# Redesigning a nanobody against 8-oxo-dGTP diphosphatase

E54 sits on a highly charged helix of our target, a Bacillota 8-oxo-dGTP diphosphatase, alongside R50, E51, K53 and E55. The starting nanobody reaches it from both its framework and its CDR3 loop.

Target sequence: MKSIQVVAAIIVDKNKIFVTQRGYGDFKGKWEFPGGKIEPGETPQEALIREIKEELLTTINIIDYITTIEYDYPQFHLSMQCYLCNIINGDLTLMVHSASAWEDISSLNNIDWLPADRLLIPFIQKRYNY

Starting nanobody: QVQLVESGGGLVQAGGSLRLSCAASGSTFSIYLMGWYRQAPGKQRELVAAIISDGRTVYGDFVKGRFTISRGNAKNTVYLQMNSLSVEDTAVYYCAAKTPPYRIDSERYWGQGTQVTVSS

Structure prediction before any mutation:
């Protein structure tokens, strides 16, 4: 089974988390944390900074590692490294996503997540004692 | 299968200009993002500029208005106009293309690179 290595950014501002909606593909309309694939020769942190600049026109600082989510989709295995981030510069301009929101950490369960991203929610909430 | 061919690199004096071009060929139906990245010796590859299918652009912070990315008349062709070049811009410049969706299923394709050298 093909394995895909990705990184995801949990961008926090004032106890809210930035979340994005997919505009394409089989998961169109579902919500995810922004990120992308790790390229050969990149560290996960380098890949994440690059992906957020491409997708959101934003420079982030990586605060901490949260967890890695492992999930089996029908056609591939996903390994998603998740990092807590804050904004250095930029306005989170959507280059590829159809929508975005700032969500209260306590309300994250109410979002219509992609399957793998849903698994991350307990780890985020535990970190903030919810 | 996508192939990317860069051209336009070379030697230029500081303060000068260069125009890079990149053409994508092969099965390119799903390309949503094309752009330029650069890598200097001992440094990591960094975004210079990218353009998405609807024409919106993104630039690396170091660009500071000196470079402009644009689409050519031919589909899947992009140009990078580089003005006010300095020694710090010396690097191999790579064309890249990315398919949607961007997180789980995307594929990224790279060219072989073209050397840009800025002399003082």

All structures and binding outcomes here are computed, not measured. Numbering runs sequentially along each chain, rather than by an antibody scheme, and every substitution is in the nanobody.

## Step 1: V58T/K98D/D105E

V58 in CDR2 rests against target L57. In CDR3, K98 forms salt bridges with target E51, E54 and E55, while D105 grazes target R22 and K37. Placed in the starting design, these substitutions shift predicted binding sharply for the worse and are dropped. No reliable complex emerges. An acid facing glutamates at position 98 is the obvious suspect, though it is not tested alone.

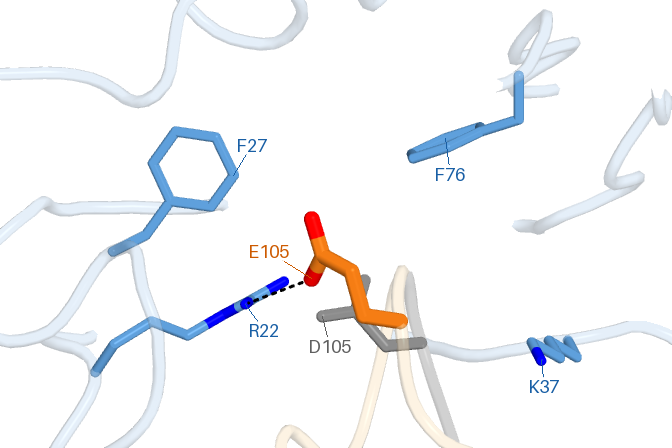
D105E with target R22, K37 and F76, showing the old side chain in gray, the new in orange and target residues in blue. Throughout, dashed lines are the polar contacts of just the one model drawn; the description keeps to bonds found in a majority of the models.

## Step 2: Y102K

Y102 in CDR3 only brushes target V96. In terms of predicted binding, lysine leaves the nanobody about on par with the starting design, so tyrosine stays. K102 makes a backbone hydrogen bond with target D26, but neighboring R103 loses its salt bridge to target E32. Gains and losses may cancel.

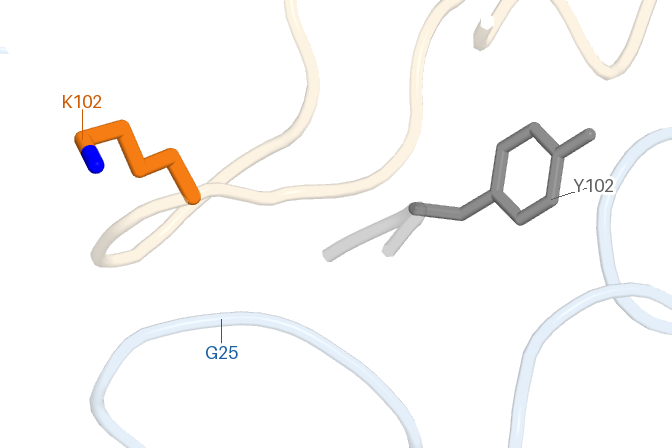
Y102K near target G25, with the old binder overlaid on the new pose.

## Step 3: R108K

R108 in CDR3 pairs with target E39, E51 and E54, close to the target's positive R50. The R108K variant, modelled with the target, is seemingly a far weaker binder and is discarded. It finds no dependable binding position. Lysine keeps the charge, so arginine's reach and broad hydrogen-bonding head probably matter.

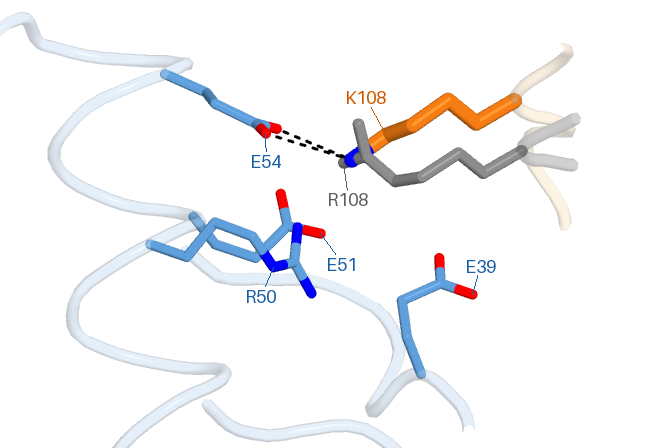
R108K with target E39, R50, E51 and E54.

## Step 4: R108Q

Neutral glutamine now replaces the same arginine among the target's glutamates. This also shifts computed binding very unfavorably, and R108 remains. The complex is again uncertain, plausibly because a shorter, uncharged side chain cannot replace the salt bridges.

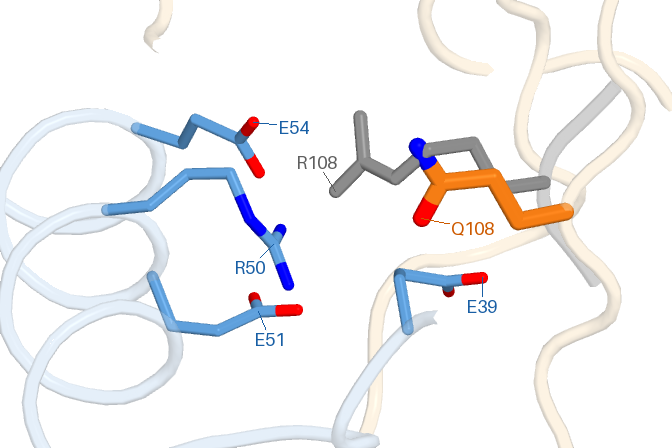
R108Q with target E39, R50, E51 and E54.

## Step 5: I104E

I104 in CDR3 lies against the target's aromatic Y73 and F76. For binding, glutamate is predicted to make the nanobody far superior, and this becomes the best design so far. E104 nestles against target I4, F76 and L78 and forms a salt bridge with target R22. That charge pairing beside a greasy patch likely explains the gain.

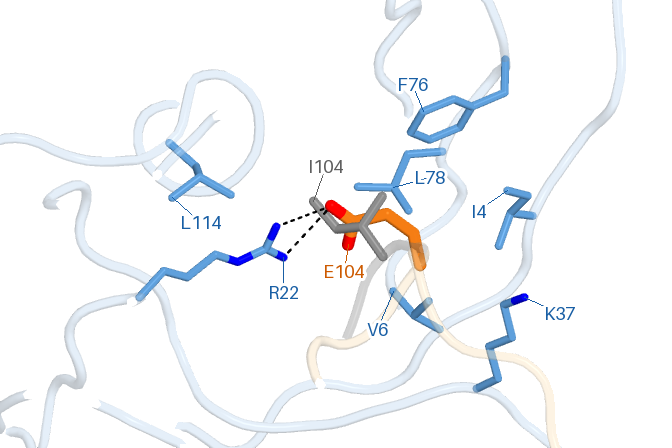
I104E with target I4, R22, F76 and L78.

## Step 6: Y32W

Y32 in CDR1 touches target V96 and hydrogen-bonds to the backbone of target M95. Modelled in complex, the Y32W variant appears to bind more strongly and is carried forward. Tryptophan gives up the hydrogen bond but covers both residues, suggesting that its larger ring suits this nonpolar surface.

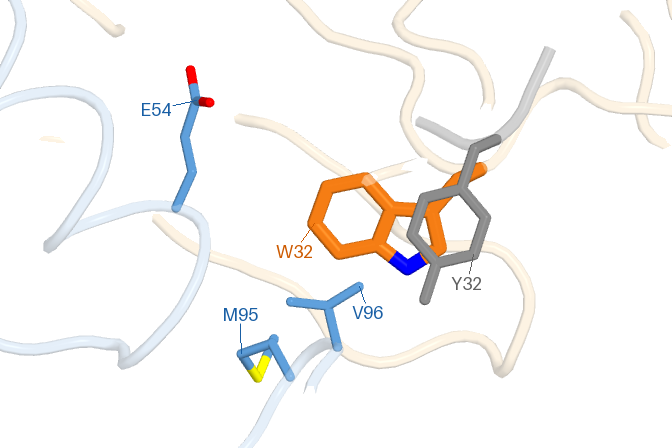
Y32W with target E54, M95 and V96.

## Step 7: R56Q/E104D/R108K

R56 in CDR2 leans on target M95 and hydrogen-bonds to the backbone of target L94. E104 pairs with target R22, and R108 with the target's glutamate cluster. Introduced into the best design so far, the trio shifts predicted binding steeply downward and is rejected. No trustworthy arrangement appears. R108K was damaging alone and could suffice, so we cannot judge the other two.

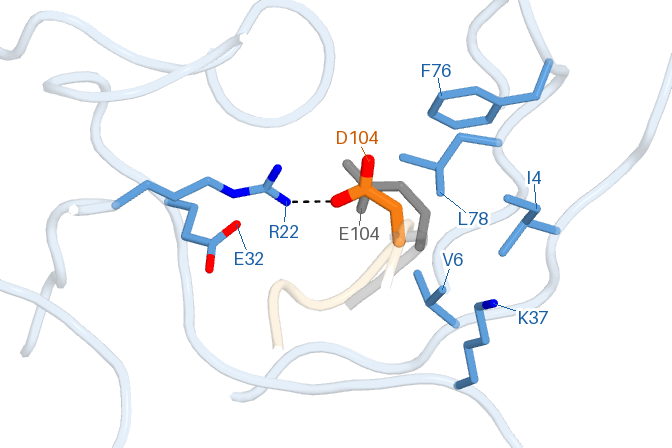
E104D with target I4, R22 and F76.

## Step 8: W32M/T57I/E104Q

W32 covers target M95 and V96, T57 in CDR2 skims target L57 and M95, and E104 bridges to target R22. In modelled binding, this combination is far inferior to the best design so far and is set aside. M32 keeps only V96, I57 makes little contact, and Q104 stays against the greasy patch without a salt bridge. The lost charge may contribute, but the effects cannot be separated.

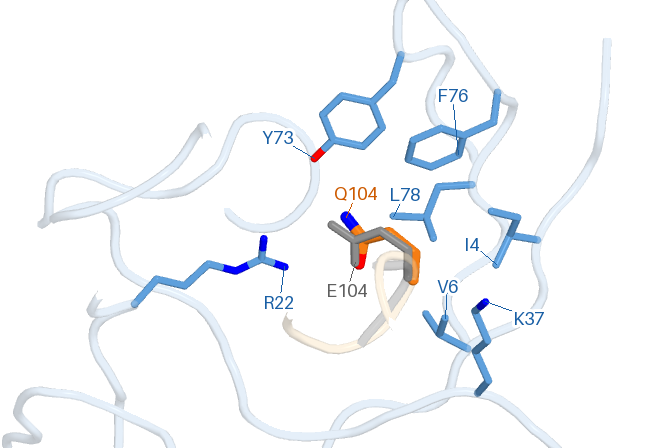
E104Q with target I4, R22, F76 and L78.

## Step 9: E104K

This substitution reverses the charge of E104, which contacts target I4, F76 and R22. The modelled variant looks like a much weaker binder, so glutamate stays. K104 makes only glancing contacts, and nanobody D105 also loses a salt bridge to target R22. Repulsion between lysine and that arginine is a likely cause.

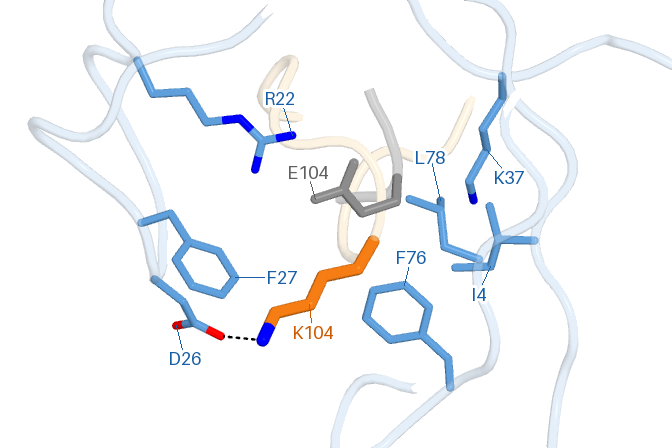
E104K with target I4, R22, D26 and F76.

## Step 10: R103Y

R103 in CDR3 forms salt bridges with target E32 and D117, lies along target G35 and G36, and hydrogen-bonds to the backbone of target F33. Tyrosine here shifts predicted binding unfavorably and is not kept. Y103 touches target V6, R22 and L78 and hydrogen-bonds to target Y73, which apparently does not repay the lost charge pairs.

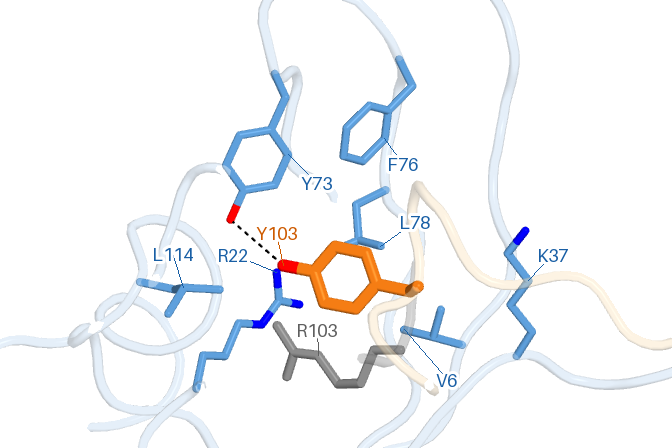
R103Y with target V6, R22, Y73 and L78.

## Step 11: F29S/P100S/Y102E

F29 in CDR1 and P100 in CDR3 have no lasting target contact. Y102 by now lies against target R22, Y24, V96 and H97, hydrogen-bonding to the target backbone at G23 and V96. In expected binding, the three substitutions make the nanobody superior, giving a new best design so far.

Neither serine engages the target steadily, while E102 touches target Y24 and hydrogen-bonds to the backbone of target G25. Elsewhere, nanobody W32 loses target M95. These contacts do not clearly explain the gain, and no single substitution can take credit.

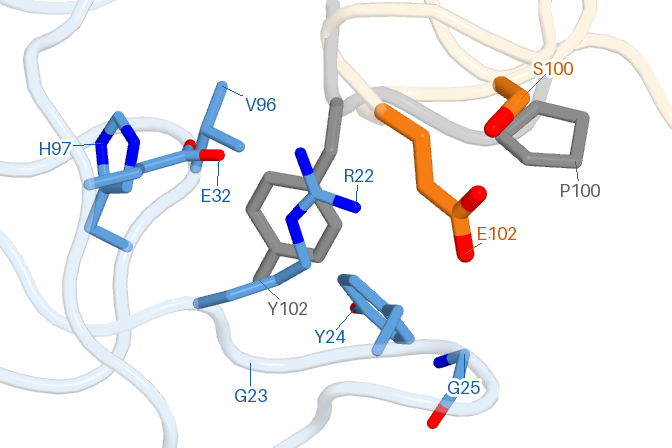
Y102E and P100S with target Y24, G25, V96 and H97.

## Step 12: E104D

Aspartate shortens E104, which contacts target I4, F76 and R22. Modelled with the target, the variant seems little different as a binder, and glutamate is retained. D104 keeps the salt bridge to target R22 while touching target F76 and L78, so charge appears to matter more than length.

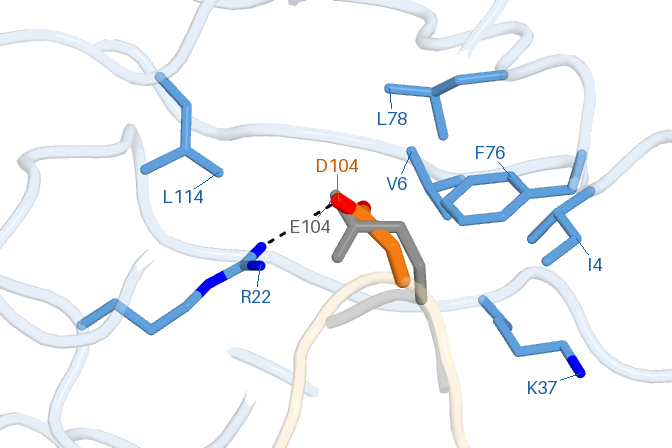
E104D with target I4, R22, F76 and L78.

## Step 13: W32Y

W32, now resting only on target V96, reverts to tyrosine. Placed in the best design so far, W32Y leaves predicted binding about where it was, so tryptophan stays. Y32 keeps that contact and regains its hydrogen bond to the backbone of target M95. Tryptophan's earlier advantage may have depended on the M95 contact it has since lost.

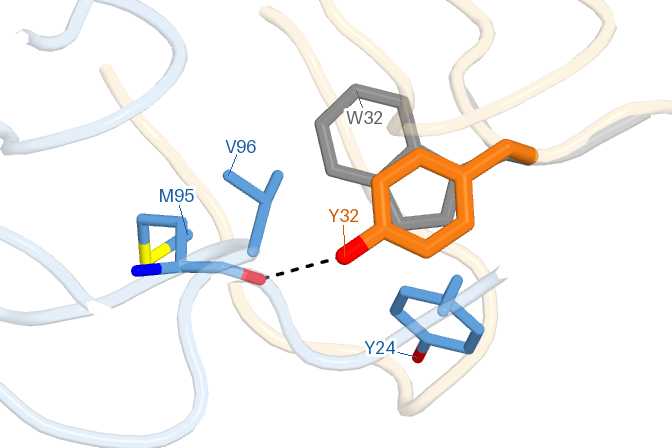
W32Y with target Y24, M95 and V96.

## Step 14: E104V

Small, nonpolar valine replaces the glutamate beside target I4, F76 and R22. For computed binding, this makes the nanobody inferior, and it is dropped. V104 still touches I4 and F76 and adds a backbone hydrogen bond to target K37, but these probably cannot offset the missing salt bridge.

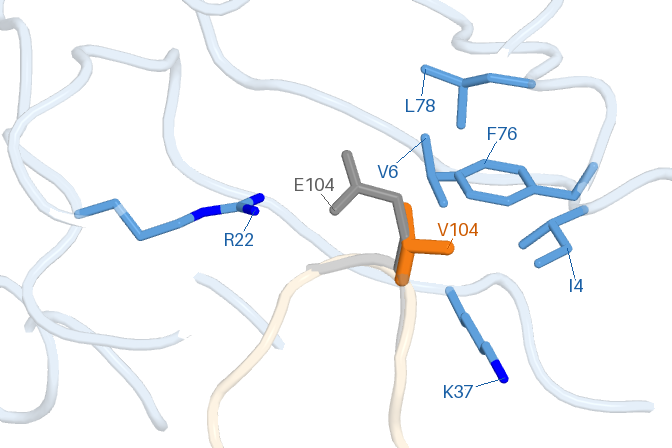
E104V with target I4, R22, K37 and F76.

## Step 15: E104L

Leucine puts a larger hydrocarbon where E104 meets target R22 and the greasy patch. The modelled variant is seemingly a weaker binder and is also dropped. L104 rests only on target F76. Nanobody E102 picks up a salt bridge to target R22, yet the pairing appears more useful from position 104.

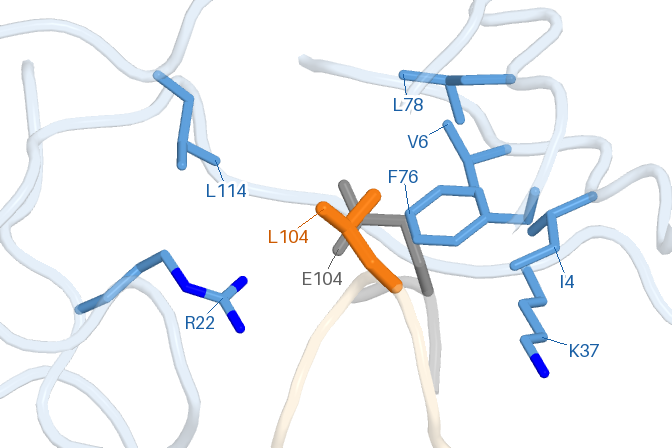
E104L with target I4, R22 and F76.

## Step 16: E107T

E107 in CDR3 forms a salt bridge with target K37. Threonine leaves predicted binding essentially unmoved and is not adopted. T107 has no persistent target contact, suggesting that this particular salt bridge adds little.

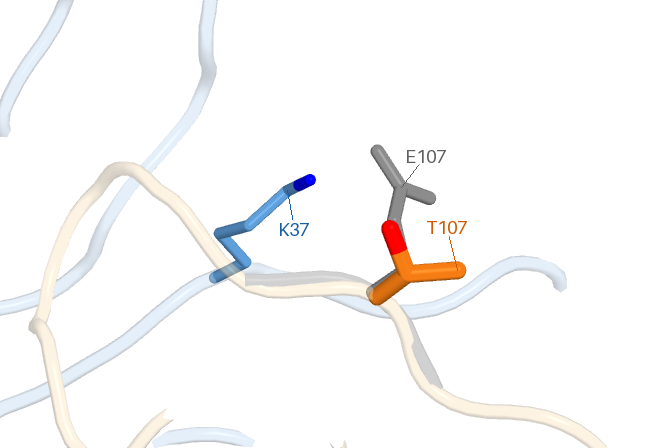
E107T with target K37.

## The resulting design: F29S/Y32W/P100S/Y102E/I104E

The overall best design comes from step 11 and includes the substitutions from steps 5 and 6. It is predicted to bind far better than the start, with a confidently modelled interface.

Final nanobody: QVQLVESGGGLVQAGGSLRLSCAASGSTSSIWLMGWYRQAPGKQRELVAAIISDGRTVYGDFVKGRFTISRGNAKNTVYLQMNSLSVEDTAVYYCAAKTSPEREDSERYWGQGTQVTVSS

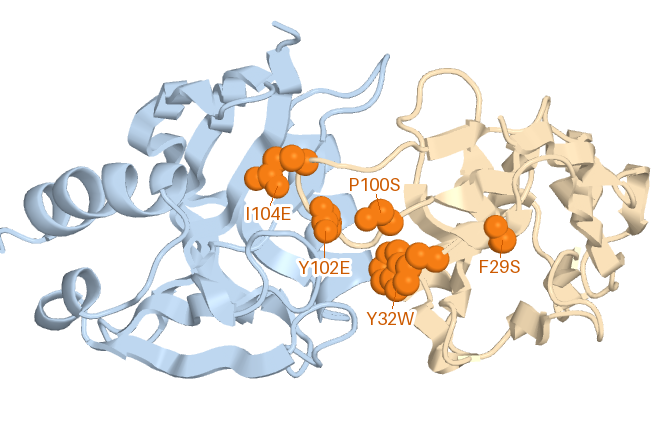
The whole final complex, with the target pale blue, the binder pale orange and side chains that differ from the start as orange spheres.

## What this target wants from a binder

The predictions favor a CDR3 with carefully placed charges. The clearest gain comes from an acid at nanobody position 104, facing target R22, where glutamate and aspartate perform similarly. Arginine is preferred at 103, for target E32 and D117, and at 108, for target E39, E51 and E54. Nanobody K98 probably belongs beside the acidic helix too, although it is never changed alone.

Around that core, either tryptophan or tyrosine at nanobody position 32 suits target V96 in the final design, and the acid at 107 looks dispensable. The predictions argue against lysine or nonpolar side chains at 104, tyrosine at 103, and glutamine or even lysine at 108.